The target is a four-helix bundle protein from Paenibacillus. Its binding site is a largely helical surface, with a hydrophobic patch bordered by polar side chains and loops.

Target sequence: MAMKLSEIYDLTARPSHEEMRMVYDSIILPIVLAVVKHNQRELHKKARSLRSLFVRTADIIIARIEADLALSRRFILRQNIVINEKNKSCSTVNYLVTYRSYEESLAFSRDYLLLEINARIAAYMAVIFKND

Starting design, a 93-residue minibinder: SSETRRTVRRYIRRLRRLLRRYQRARSRREKRRIRDQQIIVLPELVDFVIRQPGSREELRETKDFLQEFKAGSTDTTVVFAILVLIEVAKRLL

Computed backbone of the complex, before any changes:
Amino acid sequence: MAMKLSEIYDLTARPSHEEMRMVYDSIILPIVLAVVKHNQRELHKKARSLRSLFVRTADIIIARIEADLALSRRFILRQNIVINEKNKSCSTVNYLVTYRSYEESLAFSRDYLLLEINARIAAYMAVIFKND
Amino acid sequence: SSETRRTVRRYIRRLRRLLRRYQRARSRREKRRIRDQQIIVLPELVDFVIRQPGSREELRETKDFLQEFKAGSTDTTVVFAILVLIEVAKRLL
Repeated sequence: MAMKLSEIYDLTARPSHEEMRMVYDSIILPIVLAVVKHNQRELHKKARSLRSLFVRTADIIIARIEADLALSRRFILRQNIVINEKNKSCSTVNYLVTYRSYEESLAFSRDYLLLEINARIAAYMAVIFKND
Repeated sequence: SSETRRTVRRYIRRLRRLLRRYQRARSRREKRRIRDQQIIVLPELVDFVIRQPGSREELRETKDFLQEFKAGSTDTTVVFAILVLIEVAKRLL
């Protein structure tokens, strides 16, 4: 079967929305995971009342994050996407994403990361309590 | 009862609004001001829920936890705890 011209040009095109979502997950979910683990440790120490509720909720969220992260990492490896952290300042983290002949710099402000971390935690939490 | 559900929805919306403002706040002074408002609103919701028929024992214990908020938990841990409590309160809907 002969390759269409549009398929050849797609080899140099920007990653699809789904592909970029996996890239974002592979960068952001490790941070979310670290934050939730920190939250769990602090609540384990400080939350005498409701300790079990907070710690068990965190356990479930951690397991789900780990599953999603594993999925994104397998996808990144399978697609030969390379992600390199370039700069880290107190306000910005920069990544270079290389995908075939496509190359893009991603700059994440600390404000963006904080909002995204909290949004992702809220999303995991809503799913967990929805199925009670 | 429908009045109970309406009241809980009102508290949940208020807490979510404060949470969004907290996450978007750029200064420590503004974050502290919003945290002070959350400390007022959250106990009101807990007190309301505790007084409802069939309230759960764990919600009664939430009052003790809120007094510990002043112990200087990190900002992300406070956010996490508030999110859990919102989900628990939603179970009255």

All structures and binding effects described here are computed predictions, not measurements.

At the start, binder helix 4 lays Phe80, Ala81, Leu83, Val84 and Leu85 against a patch that includes target Leu43, Phe54 and Met125. Nearby, binder Thr74, Thr76 and Thr77 form a hydrogen-bond network with target His38, Asn39 and Glu42. Each design is built on, and compared with, the best one so far, the current lead.

The first design combines Phe69Val in helix 3 with Ala89Ile in helix 4, and predicted binding is much stronger. Phe69 had no stable contact, whereas the smaller valine grazes target Leu43 and Lys46. Position 89 stays out of contact, and binder Thr76 adds a backbone hydrogen bond to target Asn39. Better packing within the binder may contribute, since these contacts hardly explain so large a gain. Both substitutions are kept.

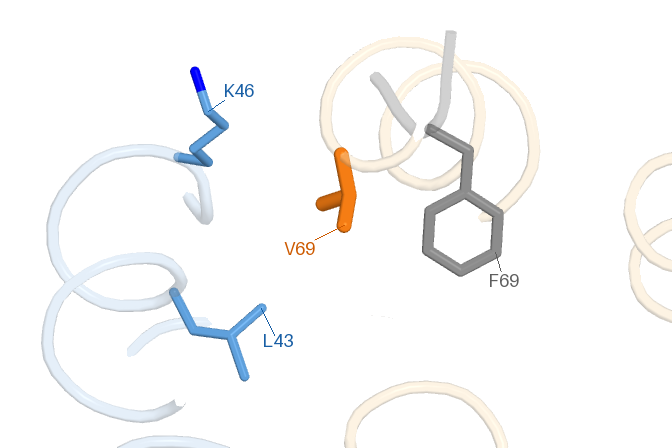
Phe69Val beside target Leu43 and Lys46, with the old side chain gray, the new one orange and target residues blue. Each close-up shows one of several predicted models, with close polar atoms joined by dashes; the description keeps to bonds found in a majority of the models.

With Ile39Leu in helix 2 and Arg91Lys in helix 4, the modelled interaction gets stronger. Binder position 39 makes no lasting contact either way. Arg91 lay against target Phe129 and Asp132 and hydrogen-bonded to the Asp132 backbone, while lysine bonds to the Phe129 backbone instead. Its amino group suits a backbone carbonyl, but either substitution could be responsible, and both join the current lead.

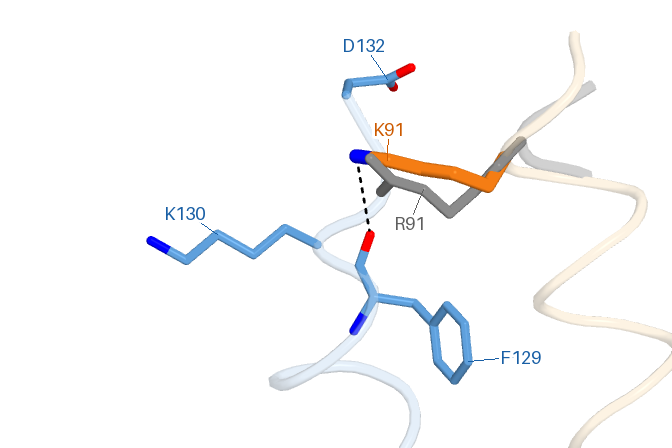
Arg91Lys with target Phe129, Lys130 and Asp132.

Glu61Gln in helix 3, paired with Thr74Ser in the loop before helix 4, comes out behind in the prediction. Gln61 trades a hydrogen bond to target Ser49 for one to the Leu50 backbone. Ser74 retains the bonds to target His38 and Glu42 but, lacking threonine's methyl group, stops resting against His38. Binder Thr76 also leaves target Val35, so looser packing may be the cost.

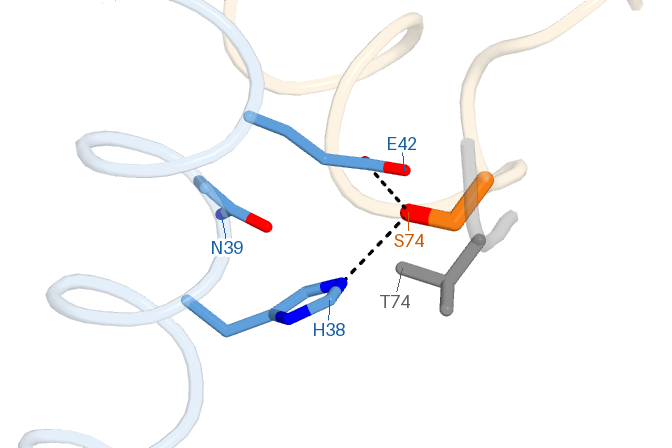
Thr74Ser near target His38, Asn39 and Glu42.

Predicted affinity is far lower with Thr74Leu plus Leu85Val in helix 4. Leu74 still touches target His38 but has no hydroxyl, and the hydrogen bonds to His38 and Glu42 disappear. The shorter Val85 only brushes target Phe54, which leucine sat firmly against. Either loss could matter, and neither substitution is kept.

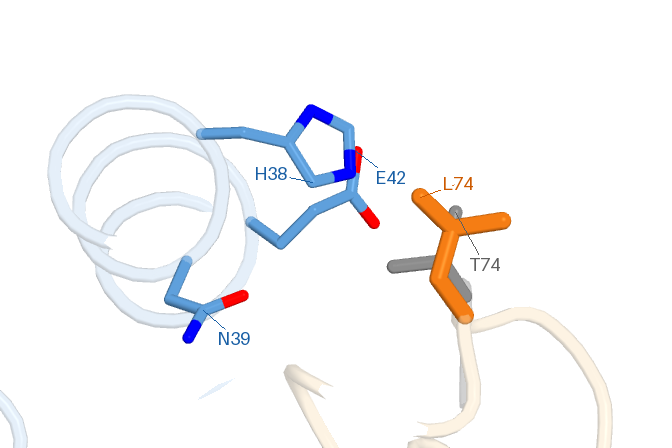
Thr74Leu with target His38, Asn39 and Glu42.

On its own, Glu87His in helix 4 is predicted to be strongly deleterious. Histidine keeps the contact with target Phe129 and adds Met125, so touching more of the target is no guarantee of improvement. Farther off, binder Thr74 loses its hydrogen bond to target His38. Glutamate's charge or helix preference may matter, though the local contacts give no clear reason.

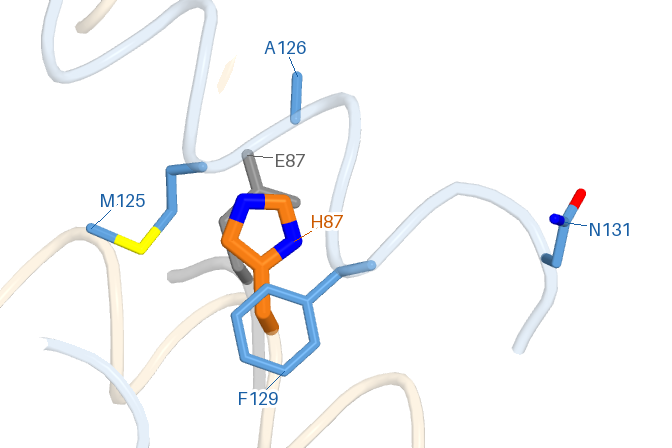
Glu87His among target Met125, Ala126, Phe129 and Asn131.

Combining Glu58Leu in helix 3 with Leu85Val makes predicted binding much weaker. Binder position 58 exchanges a backbone hydrogen bond to target Ser49 for nonpolar contact with Leu50, and binder Glu61 also loses its bond to Ser49. Val85 again scarcely reaches target Phe54. The new packing apparently cannot offset these losses.

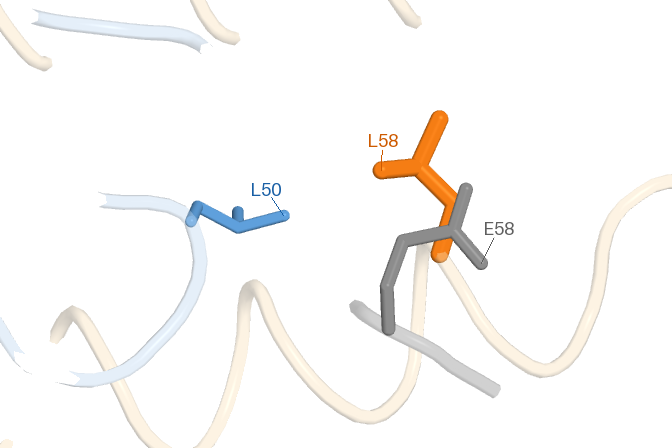
Glu58Leu near target Leu50, with the old binder overlaid on the new pose.

A design carrying Glu58Leu and Lys91Asn comes out far behind in the prediction. Asn91 preserves the hydrogen bond to the target Phe129 backbone, while Leu58 merely grazes target Leu50. The bonds from binder positions 58 and 61 to target Ser49 vanish again. That casts suspicion on Glu58Leu, though it is never tested alone.

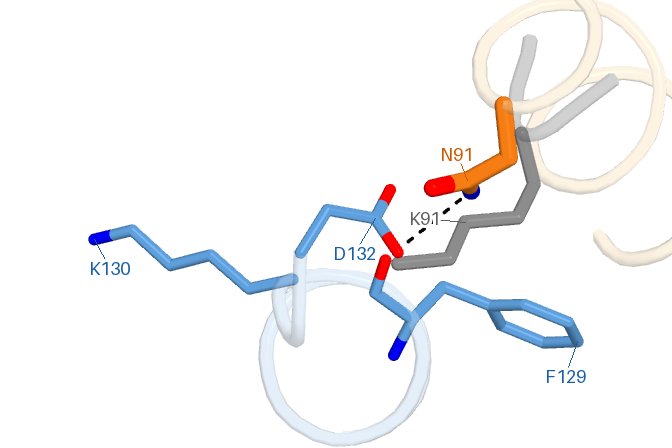
Lys91Asn beside target Phe129, Lys130 and Asp132.

The modelled interaction gets much weaker with Thr77Ile and Val88Ile, both in helix 4. Ile77 occupies threonine's place against target Asn39, Glu42 and Leu43, but its hydrogen bonds to Asn39 and Glu42 are gone. Covering polar groups without offering them a partner is a plausible penalty. Ile88, meanwhile, holds on to target Leu53 but loses Phe129.

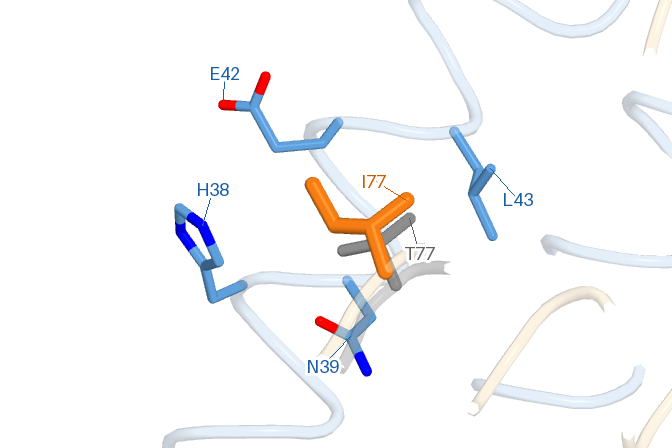
Thr77Ile among target His38, Asn39, Glu42 and Leu43.

Ser73Glu in the loop, together with Glu87Gln, gives far lower predicted affinity. Ser73 hardly reached the target, whereas Glu73 forms a salt bridge with target Lys46 but also approaches the like-charged Glu42. Gln87 only skims target Ile128 and Phe129. Repulsion or the loosened Phe129 contact could be responsible, and the current lead stands.

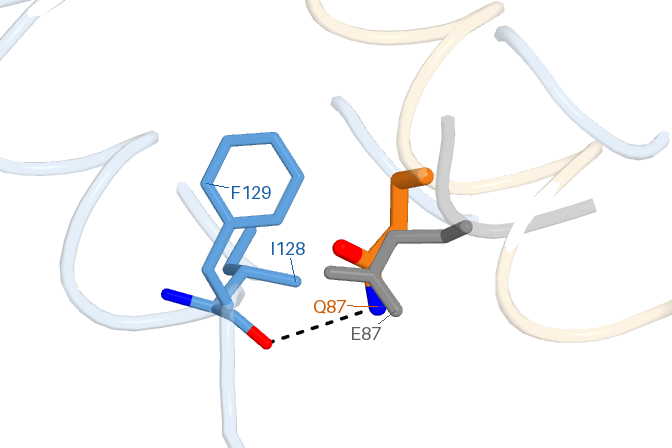
Glu87Gln near target Ile128 and Phe129, with the old binder overlaid on the new pose.

The single substitution Leu59His, in helix 3, comes out ahead in the prediction. Leucine only brushed target Leu50 and histidine has no stable contact, but the binder shifts its pose. Helix 2 now engages, with binder Arg35 and Asp36 forming salt bridges to target Glu42 and Lys46 respectively, while some contacts from helices 1 and 3 drop away. The benefit seems to be indirect, arising from this rearrangement, and His59 is carried forward.

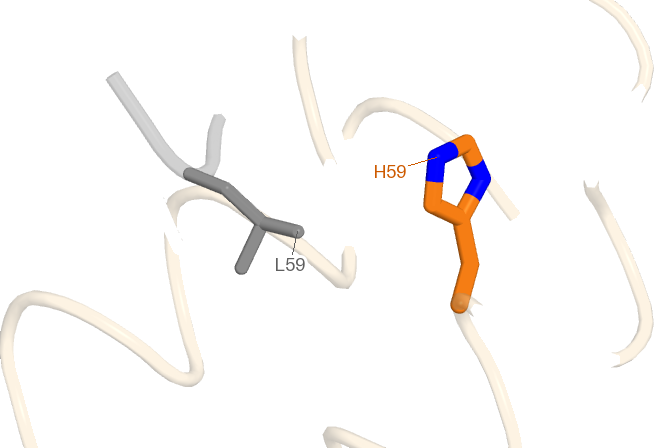
Leu59His, with the old binder overlaid on the new pose and no target residue near enough to draw.

Against this new lead, Asp36Asn with Leu85Lys is predicted to be highly deleterious. Asn36 removes an unfavorable charge near target Glu42 but reduces the salt bridge with Lys46 to a hydrogen bond. Lys85 still lies against target Phe54, now bringing a charge to a hydrophobic surface. Both changes may carry a cost.

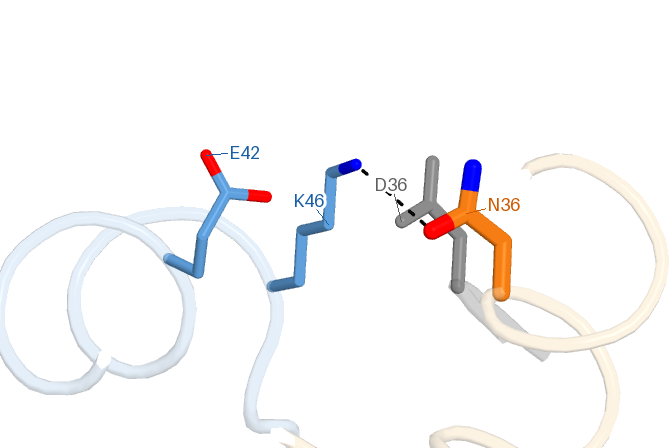
Asp36Asn with target Glu42 and Lys46.

For Arg35Asn plus Ala81Glu, predicted binding is far weaker. Asn35 gives up the salt bridge to target Glu42. Ala81 fitted against target Leu43 and Phe54, and the larger glutamate retains only Phe54. A carboxylate is probably hard to accommodate in that nonpolar spot, although its effect is not isolated.

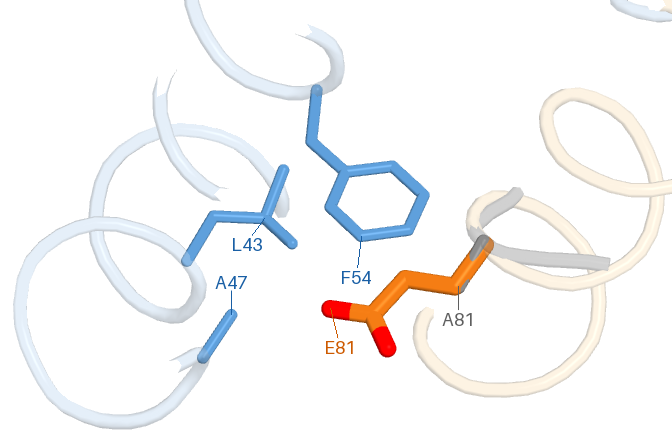
Ala81Glu beside target Leu43, Ala47 and Phe54.

Val79Asp alone, in helix 4, leaves predicted affinity much lower. Both side chains make only glancing contact with target Asn118, but the pose moves, and binder Arg35 loses its salt bridge to target Glu42 while binder Asp36 stops packing against target Lys46. Aspartate, charged and a poor helix former, may disturb the packing that positions the binder's helices.

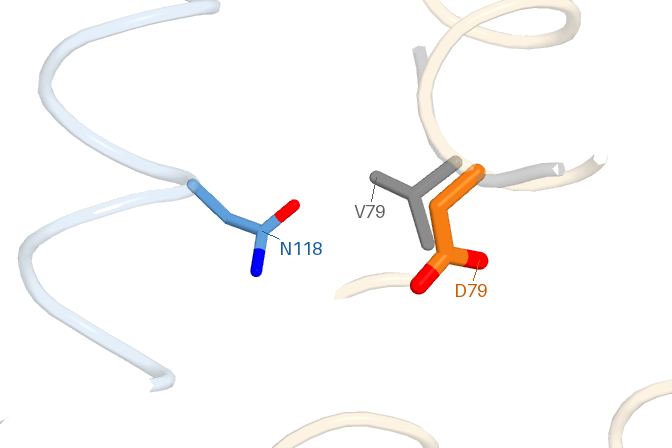
Val79Asp next to target Asn118.

When Pro43Leu in helix 2 accompanies Val79Leu, the modelled interaction gets weaker. Binder Leu43 keeps proline's contact with target Phe54 and swaps Ser49 for Ala47, while binder Leu79 settles more fully against target Asn118. Binder Leu39, however, comes away from target Lys46. The added bulk may alter the fit, but the contacts do not settle the cause.

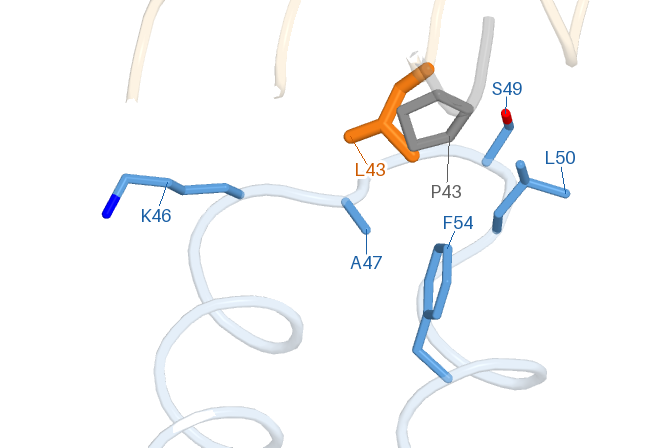
Pro43Leu with target Lys46, Ala47, Ser49, Leu50 and Phe54.

Arg35His with Thr76Ser is predicted to be roughly neutral. His35 loses the salt bridge to target Glu42. Ser76 keeps a side-chain hydrogen bond to target Asn39 but drops the backbone bond and the contact with target Val35. New packing of binder Pro43 on target Leu50 and binder Thr77 on target Glu42 may compensate, and the salt bridge looks dispensable here. The current lead is unchanged.

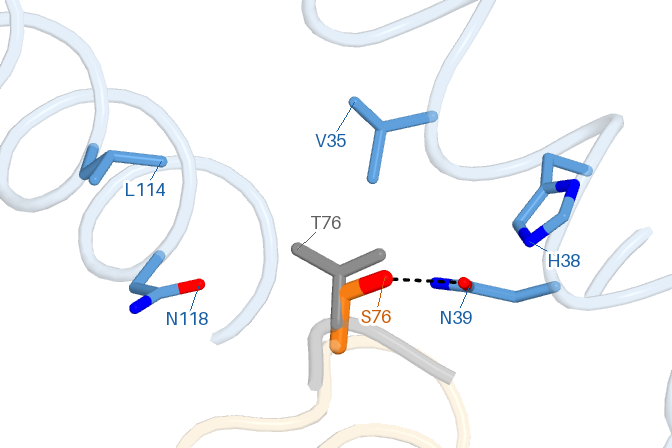
Thr76Ser among target Val35, His38, Asn39, Leu114 and Asn118.

Pairing Arg35Leu with Leu85Phe puts the design far behind in the prediction. Leu35 has no stable contact, and Phe85, despite its size, hardly meets target Phe54. The pose shifts, and the salt bridges to target Glu42 and Lys46 are lost. Because the previous design tolerates losing Arg35, a poor fit of the rigid ring at position 85 is a reasonable suspicion.

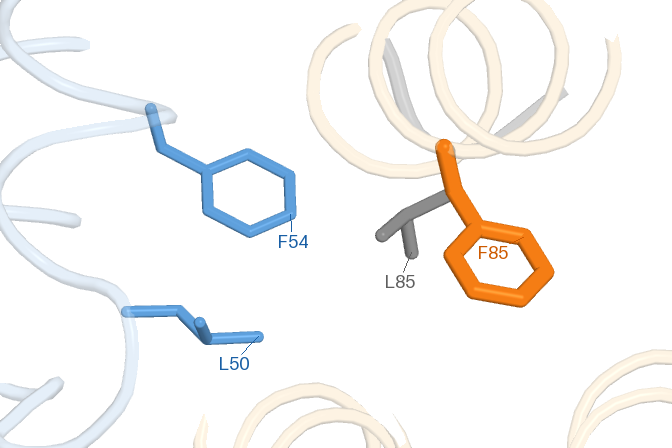
Leu85Phe near target Leu50 and Phe54.

With Asp47Glu alone, in helix 2, predicted binding is much weaker. Aspartate nestles against the target loop at Ser49 and Leu50, whereas glutamate makes no lasting contact. The charge is the same, which suggests that side-chain length is what matters here.

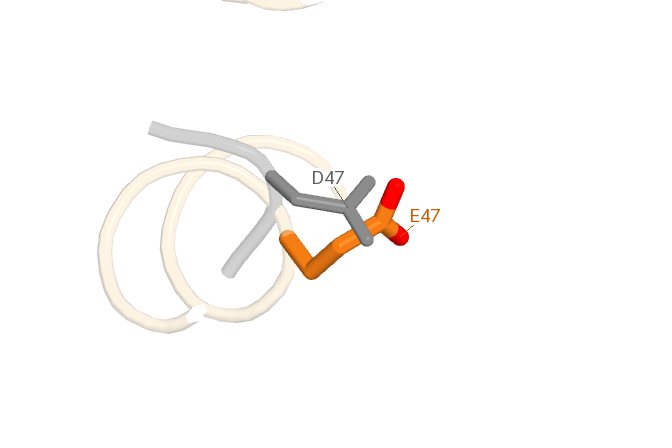
Asp47Glu, with the old binder overlaid on the new pose and no target residue close enough to show.

The best design overall is the one formed by adding Leu59His to Phe69Val, Ala89Ile, Ile39Leu and Arg91Lys. Its predicted binding is much stronger than that of the starting design, and its interface is modelled with confidence.

Final sequence: SSETRRTVRRYIRRLRRLLRRYQRARSRREKRRIRDQQLIVLPELVDFVIRQPGSREEHRETKDFLQEVKAGSTDTTVVFAILVLIEVIKKLL

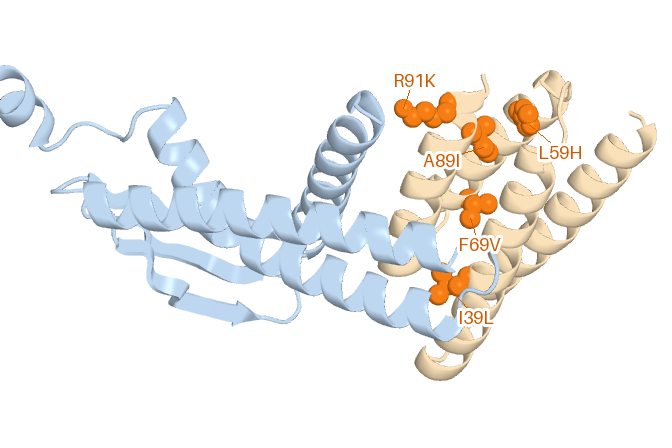
The final complex, with the target pale blue, the binder pale orange and side chains that differ from the start as orange spheres.

Against this target, the predictions favor a hydrophobic face on helix 4. Binder Phe80, Leu83 and Val84 cover the patch around target Leu43, Phe54 and Met125, though their importance is inferred from contacts, since none is varied. A small Ala81 and an aliphatic Leu85 appear to suit target Phe54. Designs with glutamate at 81, or valine, lysine or phenylalanine at 85, all fall far behind in the prediction, always alongside another substitution.

Around that core, the predictions favor hydroxyl side chains at binder positions 76 and 77 for target Asn39 and, in the earlier pose, threonine at 74 for target His38 and Glu42. Binder Glu87 and Lys91 hold the end by target Phe129. With His59 in place, helix 2 contributes Asp36 and Leu39 against target Lys46, and Pro43 and a short Asp47 against the target's Ser49 loop, while binder Arg35 seems more negotiable.

The clearest things to avoid, each predicted to be very costly alone, are histidine at binder position 87, aspartate at 79 and glutamate at 47. The paired substitutions also argue against putting charges on the hydrophobic patch or replacing hydrogen-bonding threonines with purely nonpolar side chains.